Replacing residues in a minibinder against FlgN

The target is the bacterial flagellar protein FlgN: MSTENIAAIIQDLRRHLALCQEILGVVESESEALRAAEGALNFTAYQAKKNLLPRLDQSLNQIRQHRSTWQRLEAAMRARFPEVPTLLRQNQDLIMKIIVLDRENEQALLRRGLVPPRHLPPASRQRPHFVADLYRRQSK

The starting minibinder is: MSDGDESSGSDEDERERIFRAIIEQRREMRRKLLKIYVALPFFDNDGADDEEEEQFEAALIEEFEEQ

Here is the predicted structure of the unmutated complex.
């Protein structure tokens, strides 16, 4: 019983770490694109983040539920699973790295990224990659 | 119809709407990440009760969002 609950905690903490690694990859790619294109709006990052948001909500709910399970364990039992504190710290460090870089990316967008007039085709013309082209066609 | 000029719903207005949506999405992602960031220390019973978590969470989110 308790061992099965702890295994689920570890599995979900590892799953959340992998999610953070996916998010960091998206944010790092956006950072590189912003430096290379000087103010290009990267809709690839926007689309990737959209799919990740519900997974963050799920992770938060799971972490809060597992917290109750973990806190009810005796200290001797918790000491047998040092990977839990390790995973918690790894997740914290990665989350802060993501937040700082994503905020820097936002500030870069704000400094350079006022959207030029003609970036959307009116009435949703045949421009399926319209957003991906914002950099090139925004001013003209 | 392509109204790329001064018609109602100008391209500039739509472009601003899209830009705001992008900014709001990334701020929403950071809010969710900050909530998790705060929840993790409380996981190991280093923090306070649920009310303290919520107060710290709100304060941290406000600090990272200049609005």
């Amino acid at each position: 019983m308790s061992t099965e609950n702890i295994a689920a905690i570890i599995q979900d903490l590892r799953r959340h770490l992998a999610l953070c690694q996916e998010i960091l990859g998206v944010v790092e790619s956006e950072s590189e694109a912003l430096r290379a294109a000087e103010g290009a709006l990267n809709f690839t990052a926007y689309q990737a983040k959209k799919n990740l948001l519900p997974r963050l909500d799920q992770s938060l709910n799971q972490i809060r539920q597992h917290r109750s399970t973990w806190q009810r364990l005796e200290a001797a039992m918790r000491a047998r699973f040092p990977e839990v504190p390790t995973l918690l710290r790894q997740n914290q460090d990665l989350i802060m790295k993501i937040i700082v870089l994503d905020r820097e990316n936002e500030q870069a967008l704000l400094r350079r990224g006022l959207v030029p007039p003609r970036h959307l085709p009116p009435a949703s013309r045949q421009r399926p990659h319209f957003v991906a082209d914002l950099y090139r066609r925004q001013s003209k | 119809m392509s109204d790329g000029d001064e018609s109602s719903g100008s391209d500039e207005d739509e472009r601003e709407r899209i830009f705001r949506a992008i900014i709001e999405q990334r701020r929403e992602m950071r809010r969710k990440l900050l909530k998790i960031y705060v929840a993790l220390p409380f996981f190991d019973n280093d923090g306070a009760d649920d009310e303290e978590e919520e107060q710290f969470e709100a304060a941290l989110i406000e600090e990272f969002e200049e609005q």

All structures and binding changes here are computational predictions, not measurements.

What does the replacement F19L do? In the binder's first helix, F19 rests against target L41, L109, L110, G113 and V115. Predicted binding is unchanged. Leucine reaches only L109, which suggests that the ring's wider coverage is dispensable. Only improvements are carried forward, so the starting design remains the parent sequence.

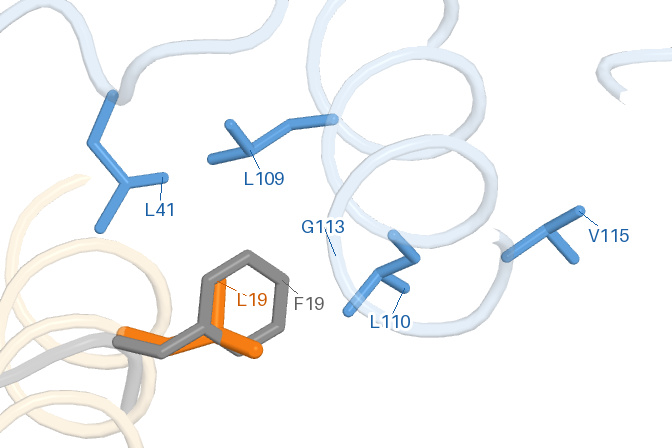
F19L is shown with the old side chain in gray, the new one in orange, and target L41, L109, L110, G113 and V115 in blue. Here and below, any dashes link polar atoms that lie close in one sampled model; the discussion ignores those that don't recur across predictions.

How do M1E and K32H fare together? Binder M1 lies in a loop with no lasting target contact, while K32 lies along target L53 and L56 and forms a salt bridge with D57. Predicted affinity holds steady. The glutamate finds no partner, and histidine keeps the lysine's neighbors without the bridge, so that charge pair seems to add little.

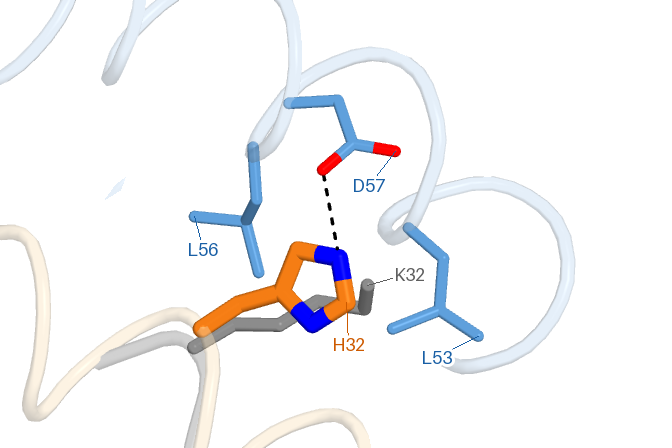
K32H is shown beside target L53, L56 and D57.

What about F64H, in the binder's second helix, where phenylalanine touches target M96, I99 and R103? Predicted binding stays about the same. Histidine touches only R103 but hydrogen bonds to it, perhaps offsetting the lost nonpolar contact.

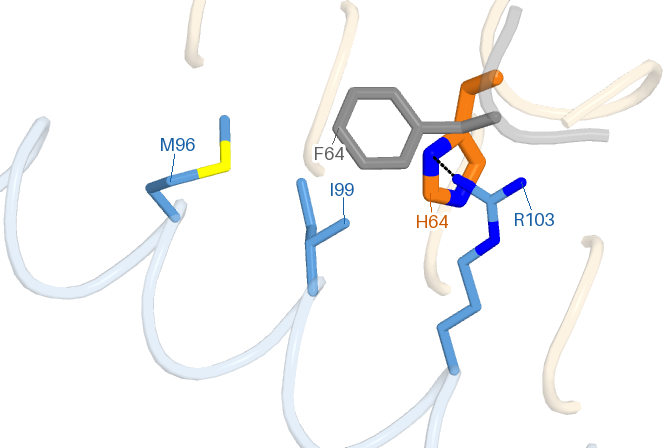
F64H appears with target M96, I99 and R103.

What happens with I18R and R30E? Binder I18 touches target F43, while R30 sits against target I99 and R103 and forms salt bridges with D102 and E106. Predicted affinity is unchanged. R18 still meets F43, and the new glutamate lies near the like-charged D102 but pairs with R103. That pairing, with a new bridge from binder E16 to target R118, may compensate for the charge reversal.

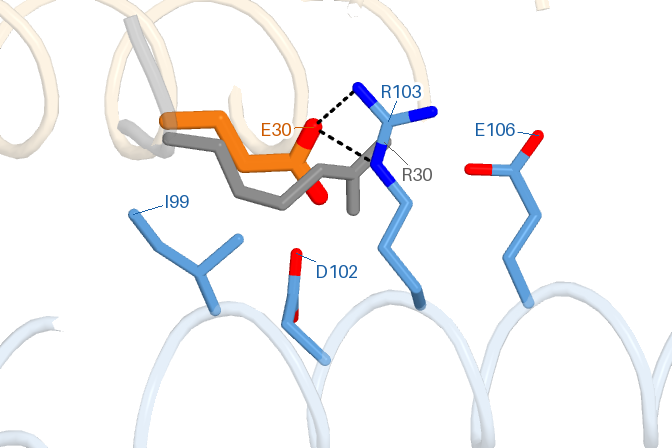
R30E is drawn among target I99, D102, R103 and E106.

Does F64H behave differently alongside E53P? Binder E53 forms salt bridges with target R64 and R67, and F64 covers target M96, I99 and R103. This variant is expected to bind about as well as the parent sequence. The binder shifts, neither new residue holds a contact, and the bridges from binder D50 and E57 disappear too. The contacts do not explain why these losses are tolerated.

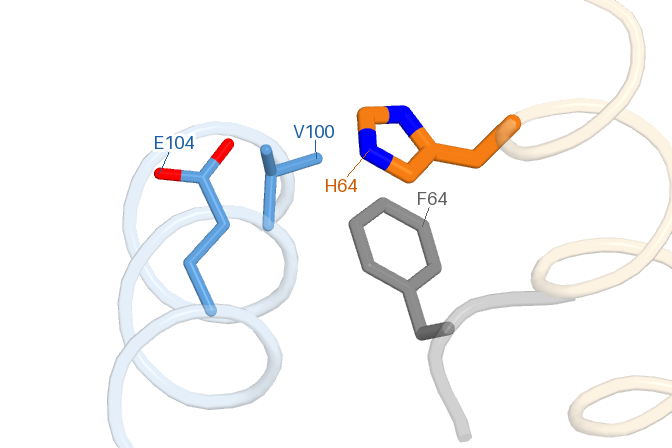
F64H is shown near target V100 and E104, with the old binder overlaid on the new pose.

Does E16D matter, given that binder E16 has no regular partner on the target? Predicted binding is unaffected. Aspartate has none either, and shortening a free side chain while keeping its charge probably disturbs little.

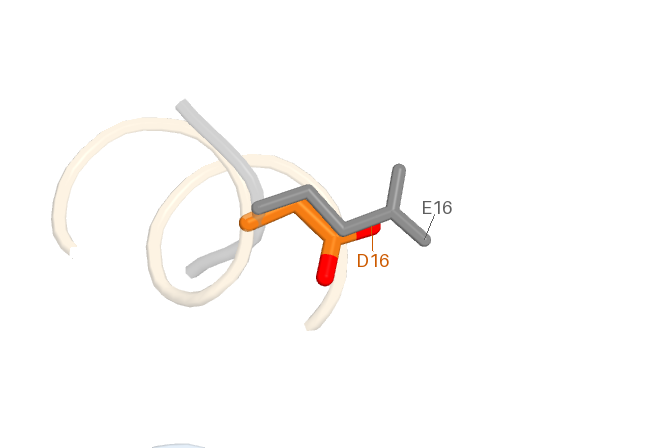
E16D is shown with no target residue close enough to draw.

What comes of R26S? Binder R26, in the first helix, forms salt bridges with target E30 and D102 and touches E106, while lying close to the positive K49. Predicted binding is improved, and this variant becomes the parent sequence. Serine hydrogen bonds to K49, and binder Q25 gains contact with target K50. Exchanging charge repulsion for a hydrogen bond plausibly outweighs the lost bridges.

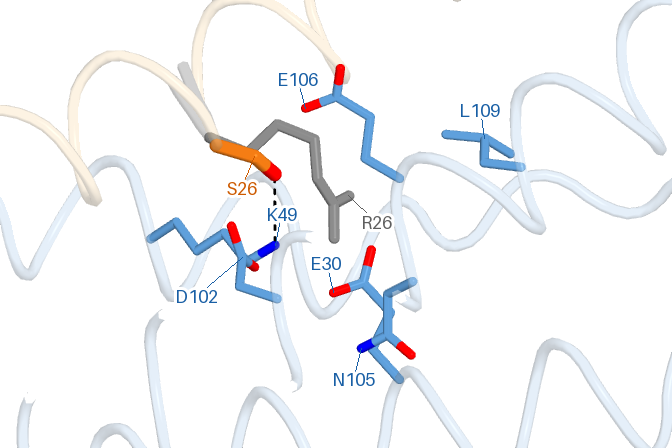
R26S appears with target E30, K49, D102 and E106.

How does Q25E fare next door, where glutamine lies against target Y46, K49 and K50? Predicted affinity stays level. Glutamate keeps the same neighbors but forms no salt bridge with either lysine, which may be why the added charge brings no benefit.

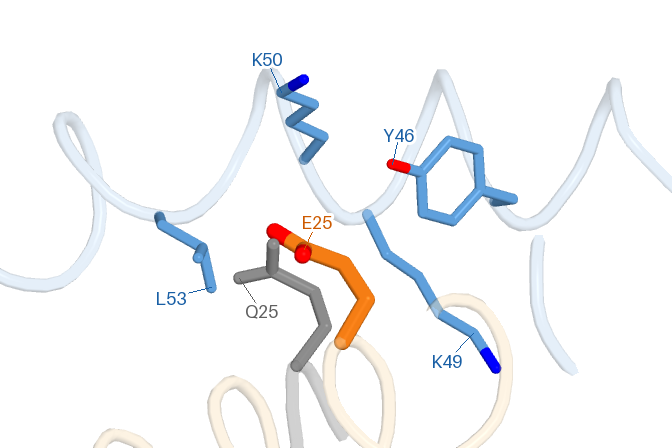
Q25E is drawn beside target Y46, K49 and K50.

And A21S, at a binder position that only grazes target Y46? There is no real change in predicted binding. Serine also just brushes the ring, so despite some added contacts elsewhere, the position looks peripheral.

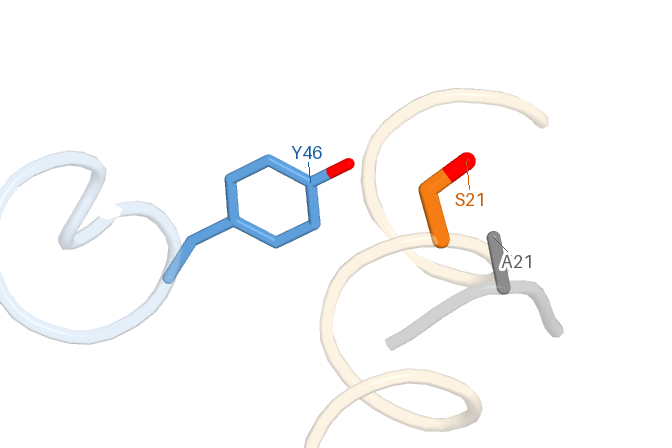
A21S is shown next to target Y46.

What do R27I and E53M do together? Binder R27 forms a salt bridge with target E106, and E53 pairs with target R64 and R67. Predicted affinity falls. Isoleucine hardly reaches E106, and methionine leans on R67 without a charge to offer. Losing charge pairs on both binder helices is a likely cause, though this variant cannot divide the blame.

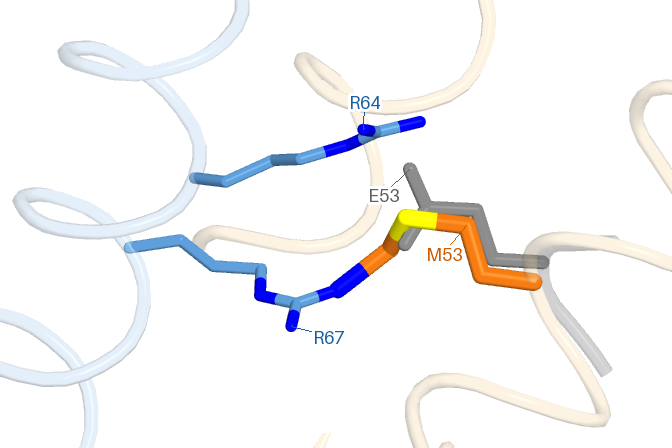
E53M appears with target R64 and R67.

How does R30Y fare, replacing the arginine that touches target I99 and R103 and pairs with D102 and E106? It is predicted to diminish binding. Tyrosine keeps I99 and R103, but the salt bridges vanish and the binder shifts. Since the earlier glutamate found a bridge of its own and was tolerated alongside I18R, this mixed-charge patch may prefer a charged partner of either sign.

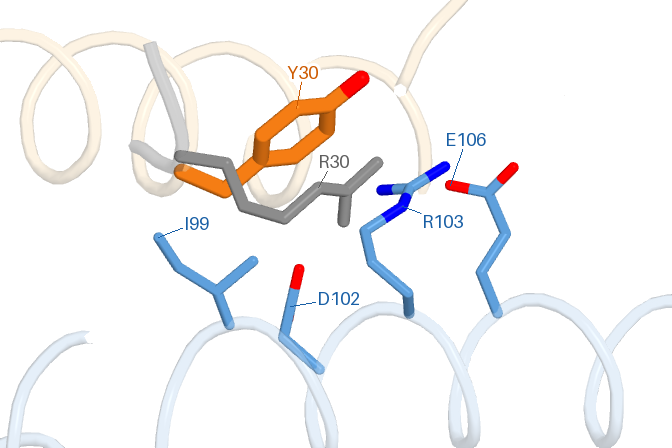
R30Y is drawn among target I99, D102, R103 and E106.

What does adding a hydroxyl through F19Y do? In the current parent sequence, F19 touches target L109, L110 and G113. Predicted binding is unchanged. Tyrosine settles against target L41 and L109. Leucine, phenylalanine and tyrosine all reach L109, so several bulky side chains appear to serve here.

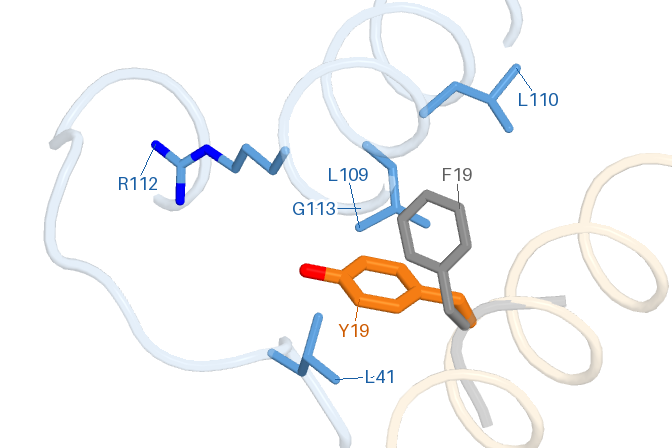
F19Y is shown with target L41, L109, L110 and G113.

What about R15Y, early in the first helix, where arginine only skims target G113 and L120? Predicted affinity is about the same. Tyrosine lies against target L41 and P116, and binder I18 and F19 also meet L41. This extra nonpolar contact apparently is not enough by itself.

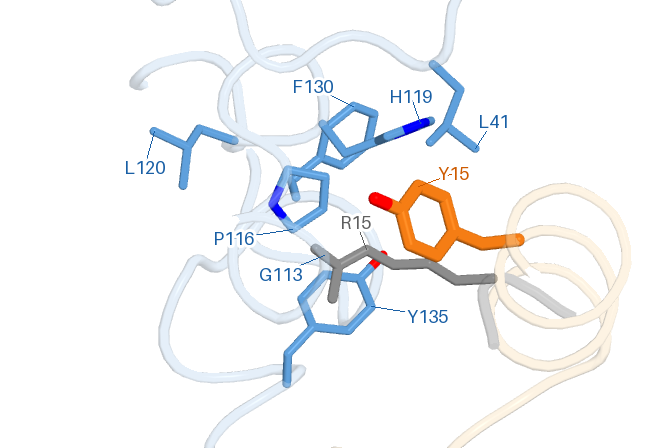
R15Y appears near target L41, G113, P116 and L120.

What happens when E53W puts a large ring in place of the glutamate paired with target R64 and R67? The variant is expected to be a weaker binder. Tryptophan finds no stable contact, the binder moves, and binder P41 and F64 lose touch with target Q92 and M96, respectively. Lost bridges are probably not the whole story, since the E53P variant gave them up without penalty in the earlier parent sequence. Tryptophan's bulk may also be hard to accommodate.

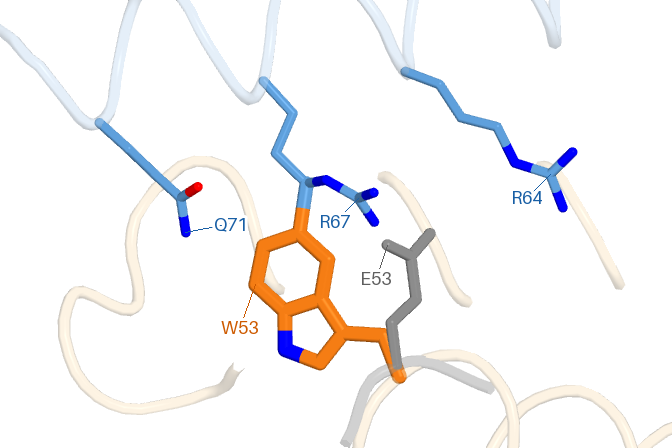
E53W is drawn beside target R64, R67 and Q71.

How does F43I fare at the end of the first helix? Binder F43 nestles among target I63, H66, R67, W70 and L88. Predicted binding holds level. Isoleucine retains all but H66, and its backbone hydrogen bonds to target Q71, suggesting that this pocket accepts a nonpolar side chain without a ring.

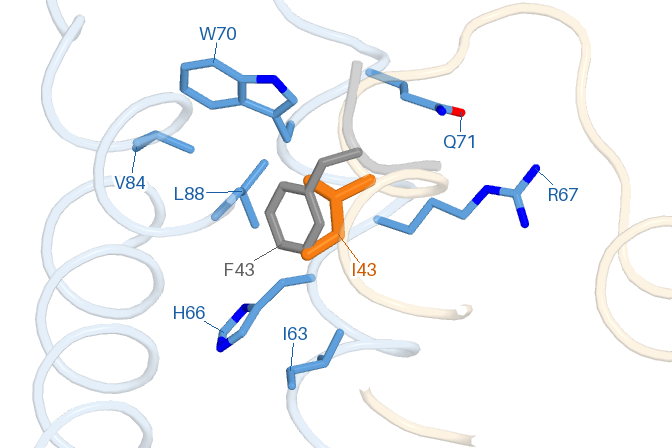
F43I is shown among target I63, H66, R67, W70, Q71 and L88.

What follows from I22H with Q25A? Binder I22 touches target L41 and Y46, and Q25 touches target Y46, K49 and K50. Predicted affinity neither rises nor falls. Both new residues keep Y46, and histidine adds hydrogen bonds to target E30 and K49. Those polar gains may balance the surface given up.

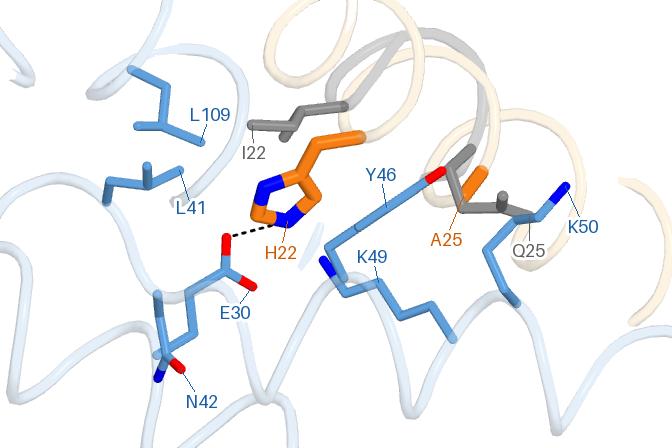
I22H and Q25A appear with target E30, L41, Y46, K49 and K50.

Does L40F make a difference where leucine sits among target I63, L88, N91 and Q92? Predicted binding is unchanged. Phenylalanine meets the same residues, so the site seems to have room for a ring without rewarding it.

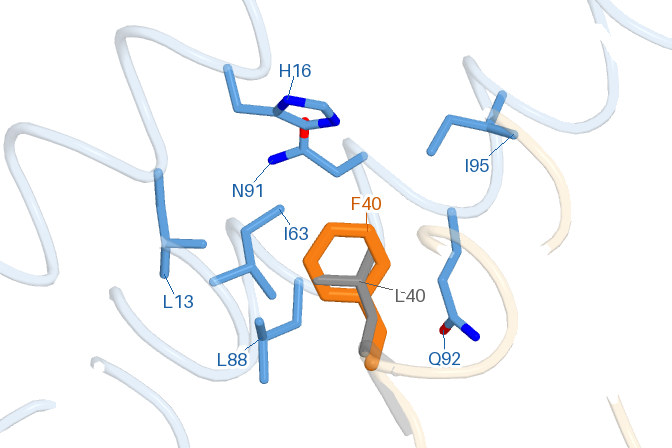
L40F is drawn among target I63, L88, N91 and Q92.

What does R15Y do when paired with P41I? Binder R15 lightly brushes target G113 and L120, while P41, near the far end of the same helix, rests on target Q92. Predicted affinity rises, and both replacements are kept. Y15 and F19 meet target L41. I41 scarcely touches Q92, but new backbone hydrogen bonds join binder L40 to target Q92 and binder F42 to target R67, while the one from binder A39 to R67 is lost. Because R15Y alone made no difference, removing the rigid proline may help by letting the backbone settle. P41I is never tried alone, however, so the gain could require both.

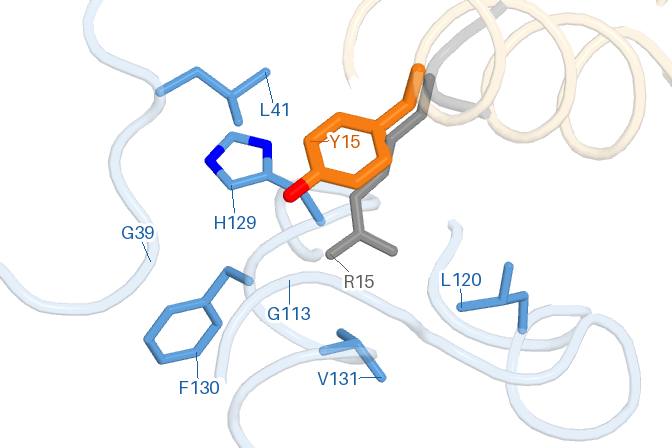
R15Y is shown near target L41, G113 and L120.

The best design overall carries R15Y, R26S and P41I, and it has a confidently modelled interface and higher predicted affinity than the start: MSDGDESSGSDEDEYERIFRAIIEQSREMRRKLLKIYVALIFFDNDGADDEEEEQFEAALIEEFEEQ

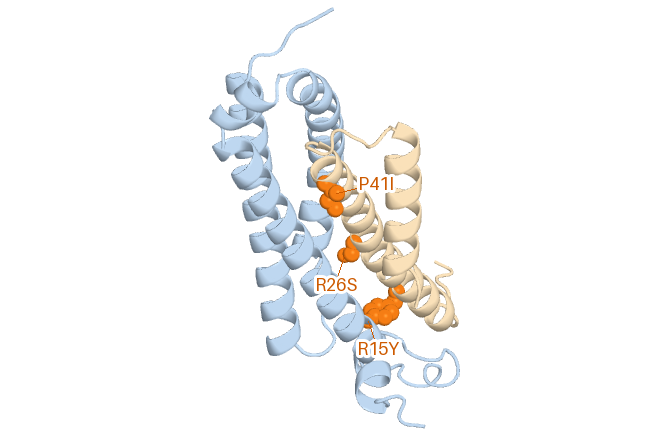
The final complex shows the target in pale blue and the binder in pale orange, with side chains that differ from the start as orange spheres.

Against FlgN, the predictions favor a long helix with a nonpolar face. Binder M29, L33, I36 and Y37 cover a surface that includes target L53, L56, I95 and I99, although no variant tests them. Binder positions 19, 40 and 43 extend that face, and each accepts either an aromatic or a branched aliphatic side chain. At position 26, a small polar residue that can hydrogen bond to target K49 is favored over arginine, and tyrosine at 15 is favored in combination with isoleucine at 41.

Around that face, the predictions favor keeping a charged residue at binder position 30, opposite target D102, R103 and E106, and retaining binder R27 and E53 opposite target E106 and R67. The choices to avoid are tyrosine at 30, tryptophan at 53, and the nonpolar pair of isoleucine at 27 and methionine at 53, all of which reduce predicted binding.